# Fitting a nanobody to an arginine-rich face of the ribonuclease P protein

The target, the ribonuclease P protein component from Chloroflexota, offers a site where arginines surround a hydrophobic patch of β-strand. A binder must bury that patch while accommodating flexible, positively charged side chains that are costly to strip of water. Nothing here has been measured: structures and outcomes alike come from computation.

Target, possibly one domain of the protein: MHKKHRLRANADIERLRREGRSQAHPLLVILMLPNDREISRFGFAVGRRIGNAARRNQIKRRMREAVRHRLARQEVSSGWDVLLIARRPIAEASYQQVDEAIGLLLRRAKLVNEGLL

Starting nanobody (VHH): QVQLVESGGGLVQTGDSLRLSCAASGRSSGNFAMGWFRQAPGKERELVAAISKSGSNTYYADFAKGRFTISRDNAKNMLYLRMSSLKPEDTAVYYCAATPNIFVDIDPEEVIYWGQGTQVTVSS

Structure prediction before any mutation:
Amino acid sequence: MHKKHRLRANADIERLRREGRSQAHPLLVILMLPNDREISRFGFAVGRRIGNAARRNQIKRRMREAVRHRLARQEVSSGWDVLLIARRPIAEASYQQVDEAIGLLLRRAKLVNEGLL
Amino acid sequence: QVQLVESGGGLVQTGDSLRLSCAASGRSSGNFAMGWFRQAPGKERELVAAISKSGSNTYYADFAKGRFTISRDNAKNMLYLRMSSLKPEDTAVYYCAATPNIFVDIDPEEVIYWGQGTQVTVSS
Repeated sequence: MHKKHRLRANADIERLRREGRSQAHPLLVILMLPNDREISRFGFAVGRRIGNAARRNQIKRRMREAVRHRLARQEVSSGWDVLLIARRPIAEASYQQVDEAIGLLLRRAKLVNEGLL
Repeated sequence: QVQLVESGGGLVQTGDSLRLSCAASGRSSGNFAMGWFRQAPGKERELVAAISKSGSNTYYADFAKGRFTISRDNAKNMLYLRMSSLKPEDTAVYYCAATPNIFVDIDPEEVIYWGQGTQVTVSS
């Protein structure tokens, strides 16, 4: 995923966790806020209870890929900071299930550019 | 969107009791399991206690068992932590937290919303 789309600063993530709107799915939750930029940025949180470090990194990579291919296809609205937070059932999910969950959450949050077809 | 605001912290003496409150505001704030975390200087944030959405199930860290009681009032969107027999090692910033995950040893990364924290200082 391109560096410009990465949400990394602790202060920005803390602001999301205080002020963001959320949408929930059994596999993950998204938090979102407007960011006053021309691009959307994405962060990923996976708790220790989900698995060991290798497993947590795999789950992060899957979530990141699901976002990345949508960004590459220009399917995501600009100007949002978004944090994707894994829920414990994600440990047993396939990539396809994670990908579909992210697609659904982005549509429910109205972060999808379907009106530009 | 949920906002969490803690209150009730302060300076107390060893052996005292203190009650922390957390006011939850915003849409559907009662749909979360909730908890109290604490963070002492130079240490990681740690779970103190958690309570289910309904209030019927609770979890306590070992150091809190027998001294602390978590409760919630869903009609008022309030979360409480009653702390008794306080010790200097209980000195920390206490944070209110909300998560859709079911309780039992909640990891800080699983928390959706945090409050800004309230300081508790226990002197000898």

Numbering is sequential along each chain, with no antibody scheme applied. All changes are to the binder and lie in CDR3 unless noted, and each variant is built on and compared with the running best.

## 1. D105G + I112P

D105G + I112P ranks lower than the starting design. Originally, D105 forms a salt bridge with target R49, and I112 rests on the strand patch of target V29, L31 and I85. The variant has no reliable pose. Glycine removes the charge and proline constrains the backbone, so either could be responsible.

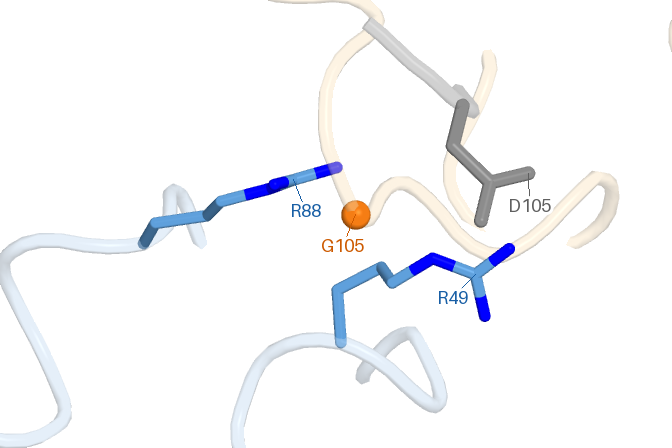
D105G overlaid on the earlier pose near target R49 and R88, with the old side chain gray, the new one orange and target residues blue. Throughout, dashed lines are the polar contacts of just the one model drawn; the description keeps to bonds found in a majority of the models.

## 2. V111T + I112T

With V111T + I112T, the design comes out behind in the prediction. V111 had hydrogen-bonded through its backbone to target R17, and I112 had covered the patch; the new arrangement is uncertain. Threonine keeps the β-branched shape, but its hydroxyl may be costly to bury against hydrocarbon.

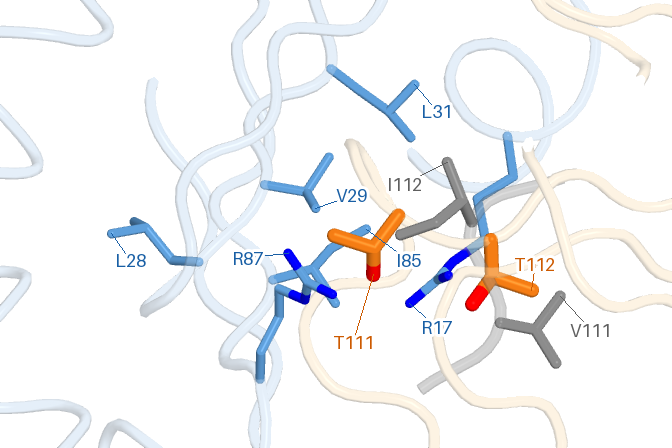
V111T + I112T overlaid on the earlier pose, near target R17, V29, L31 and I85.

## 3. D107E + E109V

D107E + E109V is expected to reduce affinity. Both original residues lie against target G47, with D107 hydrogen-bonding to the backbone of target R48. No dependable pose emerges. Glutamate may overshoot that backbone, while valine gives up a charge suited to this basic surface.

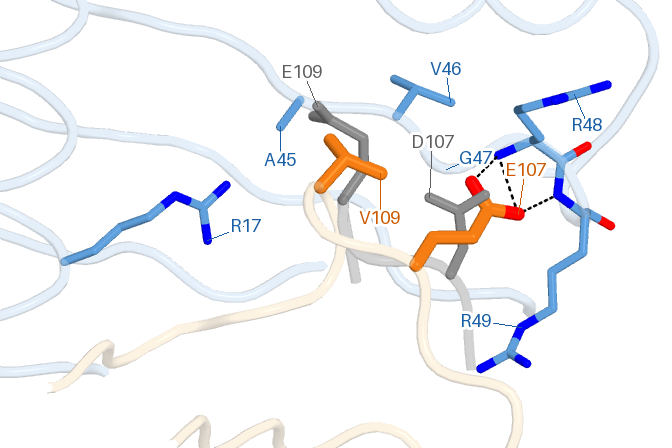
D107E + E109V beside target R17, G47, R48 and R49.

## 4. V104S + D107G + Y113F

V104S + D107G + Y113F is predicted to destabilize the complex, and its placement is unclear. V104 had no steady target contact, but Y113 lay against target L31 and hydrogen-bonded to target S22 and the G20 backbone. Losing its hydroxyl, or the D107 side chain beside target R48, could explain the setback.

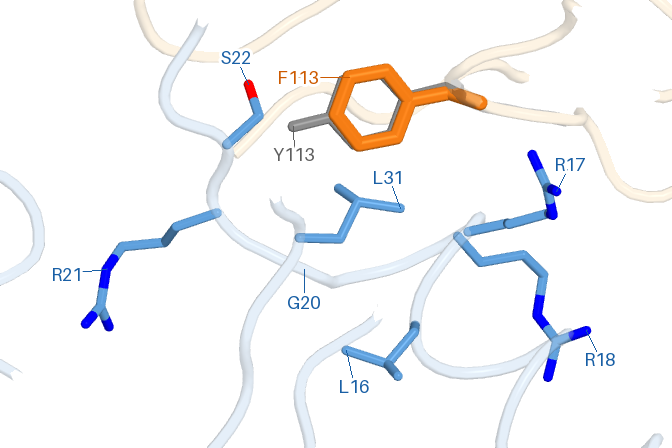
Y113F overlaid on the earlier pose, near target G20, S22 and L31.

## 5. S28G + N101Q + I112V

S28G + N101Q + I112V ranks higher and becomes the running best. The smaller V112 still reaches target V29, L31 and I85, while position 28, in CDR1, makes no steady contact before or after. Q101 trades a hydrogen bond to target R87 for glancing contact with A86, R87 and R88, and binder D105 loses its backbone bond to target R49. These contacts do not explain the gain.

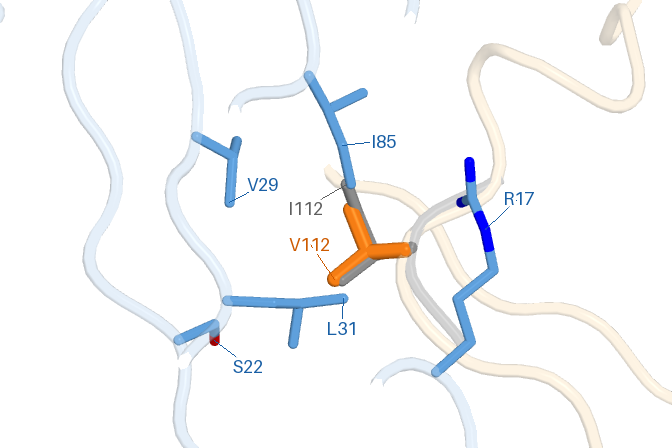
I112V beside target V29, L31 and I85.

## 6. P108G + V111I

P108G + V111I falls far behind in the prediction, with no trustworthy pose. P108 only grazed target R17, while V111 bonded to it through the backbone. Isoleucine could in principle keep that bond, so its extra bulk or the loss of proline's rigidity may be disturbing the loop.

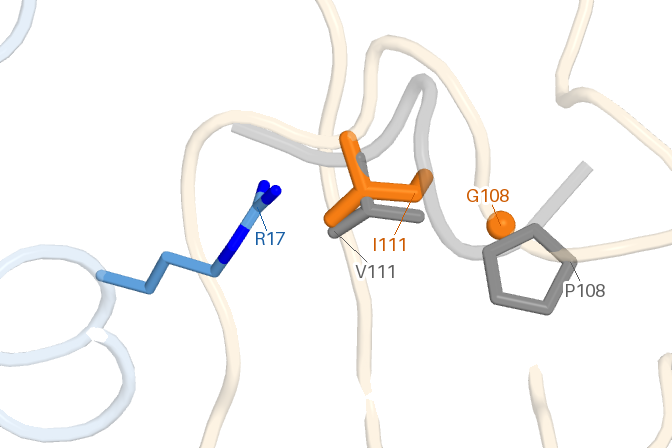
P108G + V111I overlaid on the earlier pose, near target R17.

## 7. D105P + E109N + Y113E

D105P + E109N + Y113E is expected to reduce affinity sharply. The changes remove the carboxylate paired with target R49, the acid beside target G47 and the ring against target L31. The pose is unresolved, and the new glutamate, despite the basic surroundings, apparently cannot make up for these losses.

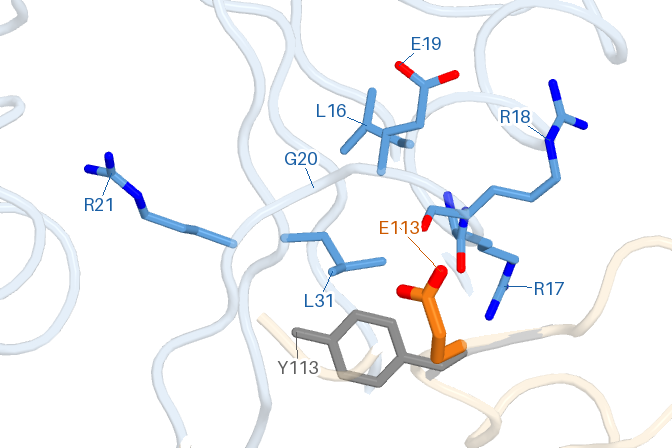
Y113E overlaid on the earlier pose, near target R17, G20 and L31.

## 8. D107K + V112K

D107K + V112K ranks much lower, and the model cannot place it reliably. One lysine replaces the acid that bonded to the target's R48 backbone, and the other replaces the valine on the hydrophobic patch. Repulsion from arginines and burial of a charge are both plausible penalties.

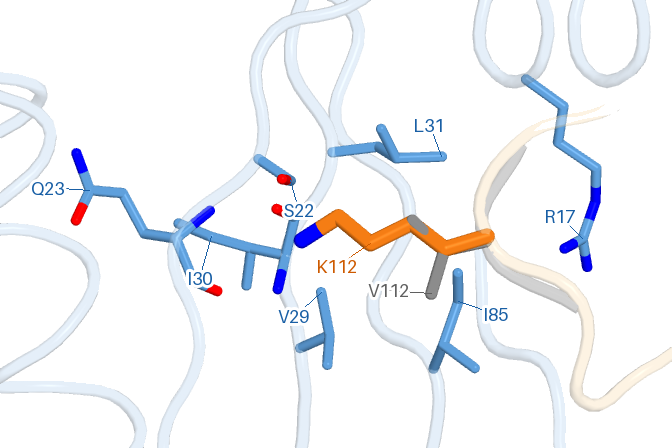
V112K overlaid on the earlier pose, near target V29, L31 and I85.

## 9. F103L + Y113Q

The prediction puts F103L + Y113Q far behind. F103 had leaned on target R88, and Y113 had bridged target G20, S22 and L31. Without a secure pose the cause is open, but glutamine, though able to hydrogen-bond, lacks the broad ring that covered the leucine.

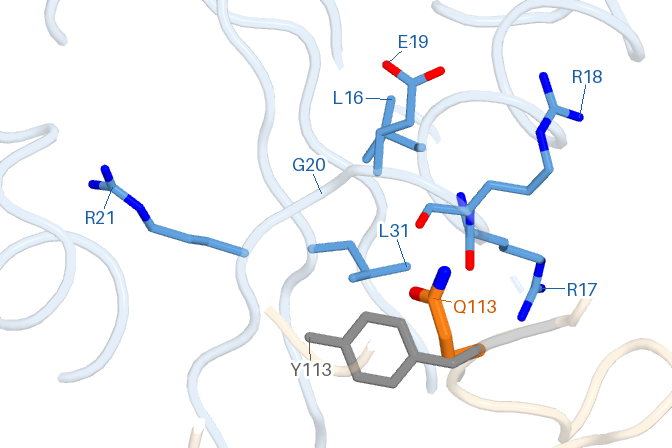
Y113Q overlaid on the earlier pose, near target G20, R21 and L31.

## 10. D105Q + P108E + Y113Q

D105Q + P108E + Y113Q is predicted to destabilize the complex severely, leaving its geometry uncertain. Besides removing the tyrosine, it neutralizes the partner of target R49 and replaces the proline near target R17. Net charge is unchanged, which suggests that charge alone is not enough.

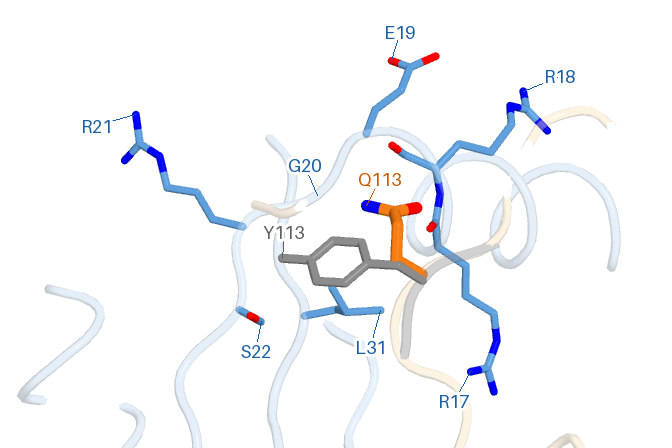
Y113Q overlaid on the earlier pose, near target G20, S22 and L31.

## 11. P100L

P100L alone ranks far lower. P100 had nestled against target V29 and R87, and the leucine variant has no reliable pose. Leucine is chemically reasonable beside valine, so the difficulty may be that this particular loop sequence relies on proline's backbone constraint.

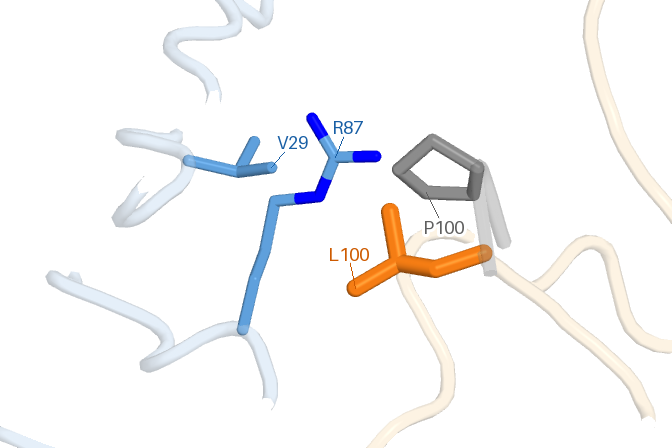
P100L overlaid on the earlier pose, near target V29 and R87.

## 12. F103S

F103S leaves predicted affinity about the same and is not carried forward. The phenyl ring lay against target R88, whereas serine only brushes it. The ring therefore seems dispensable, which points toward Y113Q as the likelier problem in variant 9.

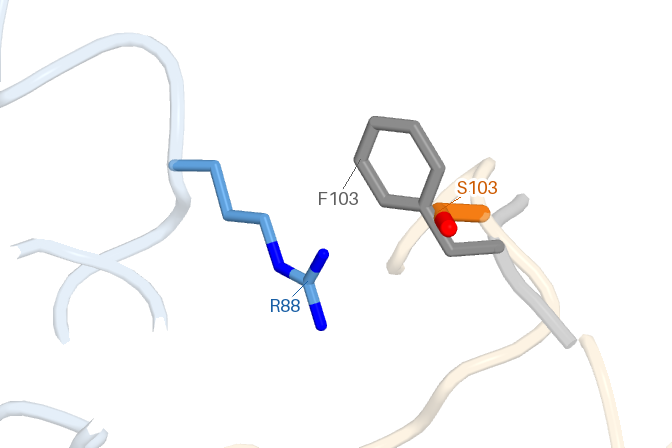
F103S beside target R88.

## 13. Q101P + V112P + Y113A

Q101P + V112P + Y113A is expected to reduce affinity greatly, and no convincing pose is found. Q101 had only light contacts, but V112 and Y113 together covered the target's strand patch. Alanine removes both ring and hydroxyl, and the new prolines may distort the loop.

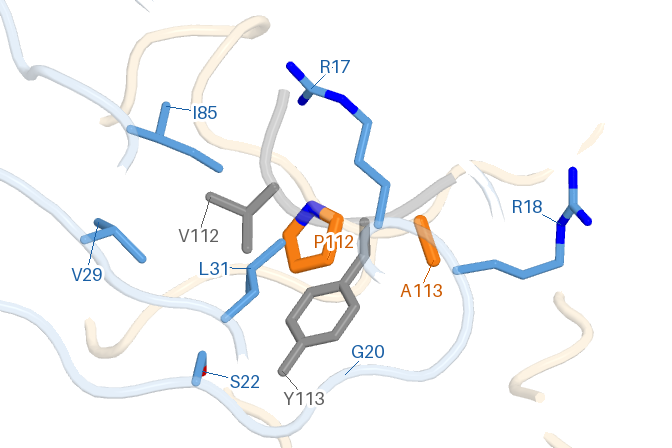
V112P + Y113A beside target G20, S22, V29, L31 and I85.

## 14. K53R + I102D

K53R + I102D comes out ahead in the prediction and becomes the running best. Neither position 53, in CDR2, nor position 102 contacts the target steadily before or after, though binder D105 regains its backbone bond to target R49. The effect appears indirect, perhaps through loop shape or added negative charge near a basic surface.

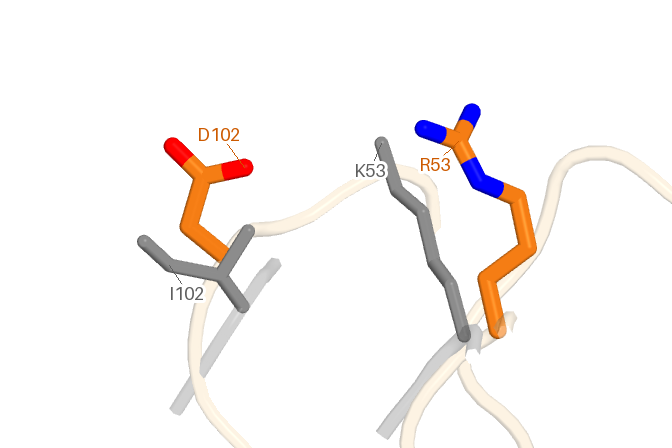
K53R + I102D, with no target residue close enough to be drawn.

## 15. P108R + Y113N

P108R + Y113N ranks much lower, with an uncertain pose. Arginine puts positive charge where proline skimmed target R17. Asparagine is probably too short to reproduce the tyrosine's hydrogen bonding to target S22 and its cover of L31.

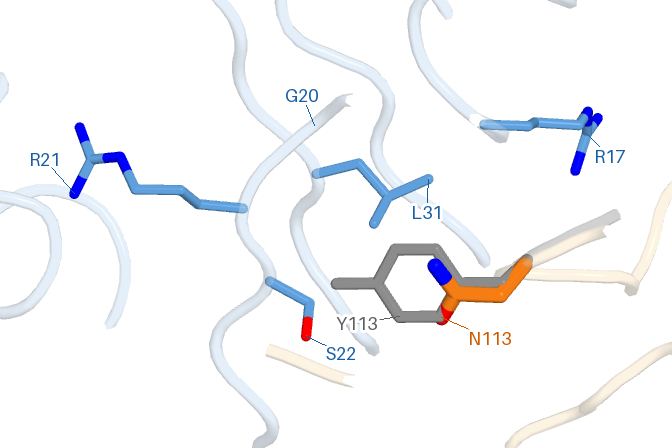
P108R + Y113N, shown at position 113 beside target G20, S22 and L31.

## 16. P100L

P100L is now expected to enhance affinity and joins the running best. Leucine keeps the backbone hydrogen bond to target R87 and adds contact with target V29, although binder D105 loses its backbone bond to target R49 and binder Y113 its bond to the target's S22 backbone. Only K53R + I102D separates this from variant 11, so that pair may let the loop accommodate leucine.

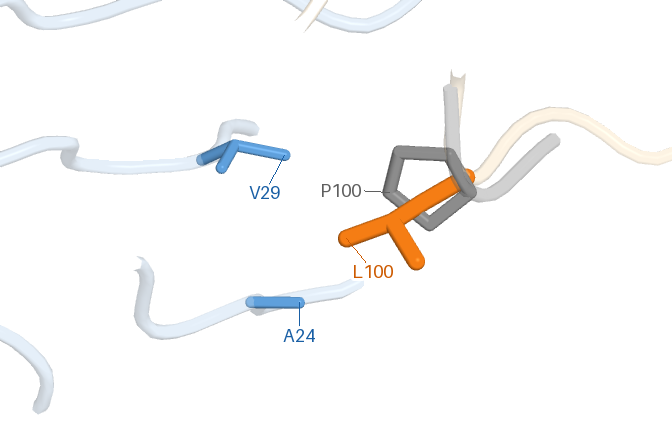
P100L beside target A24 and V29.

## 17. F103S + V104P

F103S + V104P is predicted to stabilize the complex and is carried forward. Serine replaces ring contact with a hydrogen bond to target R88, while position 104 still has no steady contact. Binder Q101 settles against R88, E109 gains a backbone bond to target R17, and L100 exchanges its bond to target R87 for packing. Since F103S was neutral earlier, proline may help position the serine, though the background has also changed.

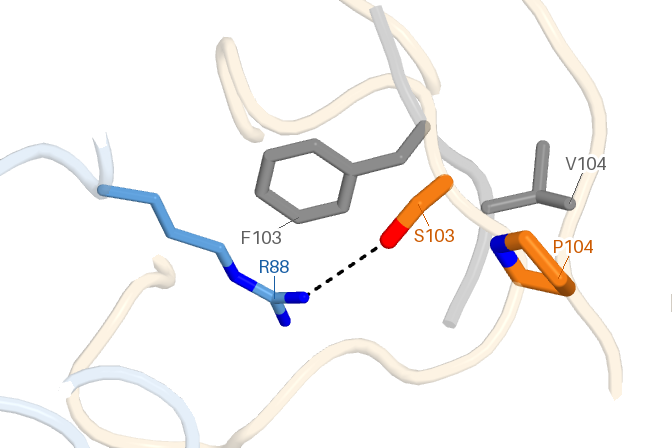
F103S + V104P beside target R88.

## 18. F32Y + S54D + S103K

F32Y + S54D + S103K ranks about level with the running best and is not kept. Position 32, in CDR1, still just skims target S22, and position 54, in CDR2, still has no steady contact. Lysine loses the hydrogen bond to target R88, while binder L100 regains its backbone bond to target R87. The serine's bond thus appears replaceable, at least in this combination.

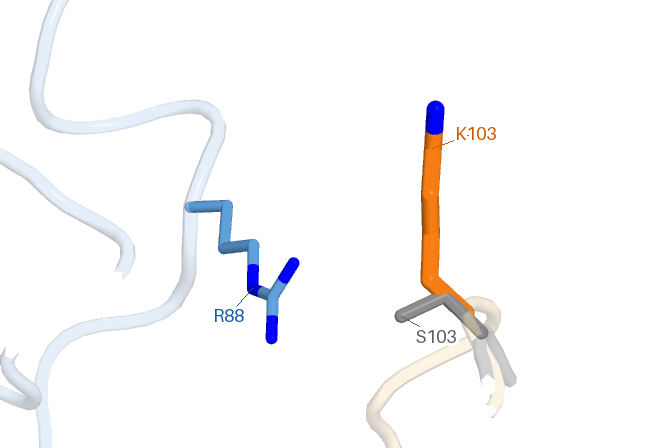
S103K beside target R88.

## The best design and what the target wants

The best design is variant 17, carrying S28G + K53R + P100L + N101Q + I102D + F103S + V104P + I112V. It ranks far higher than the start, and its predicted interface is confident.

Final sequence: QVQLVESGGGLVQTGDSLRLSCAASGRGSGNFAMGWFRQAPGKERELVAAISRSGSNTYYADFAKGRFTISRDNAKNMLYLRMSSLKPEDTAVYYCAATLQDSPDIDPEEVVYWGQGTQVTVSS

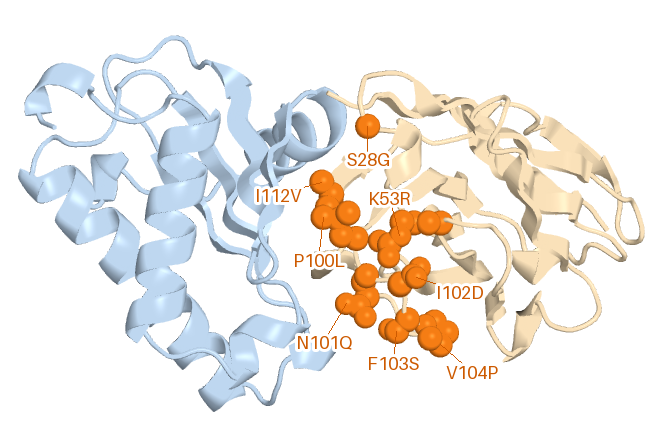
The final complex, with the target pale blue, the binder pale orange and side chains that differ from the start as orange spheres.

The predictions favor a CDR3 that covers the strand patch and meets the surrounding arginines with acids. At binder position 112 they favor a branched hydrocarbon, valine or isoleucine, against target V29 and L31. At 113 they favor tyrosine, which combines contact with L31 and hydrogen bonds to G20 and S22.

Among the acids, binder D105 pairs with target R49 and R88, E110 with R88, and framework E44 with R48, while D107 bonds to the R48 backbone. The backbones of binder E109, V111 and framework W114 hold target R17.

Positions 100 to 104 are more adaptable. The model favors small or polar residues near target R88 in the final loop, without requiring them, and accepts L100 only once K53R + I102D is present.

The predictions disfavor polar, charged or proline residues at 112, loss of Y113, replacement of D105, D107 or E109, and changes to P108 or V111. All of these were tried only in combinations, so their individual costs remain inferred.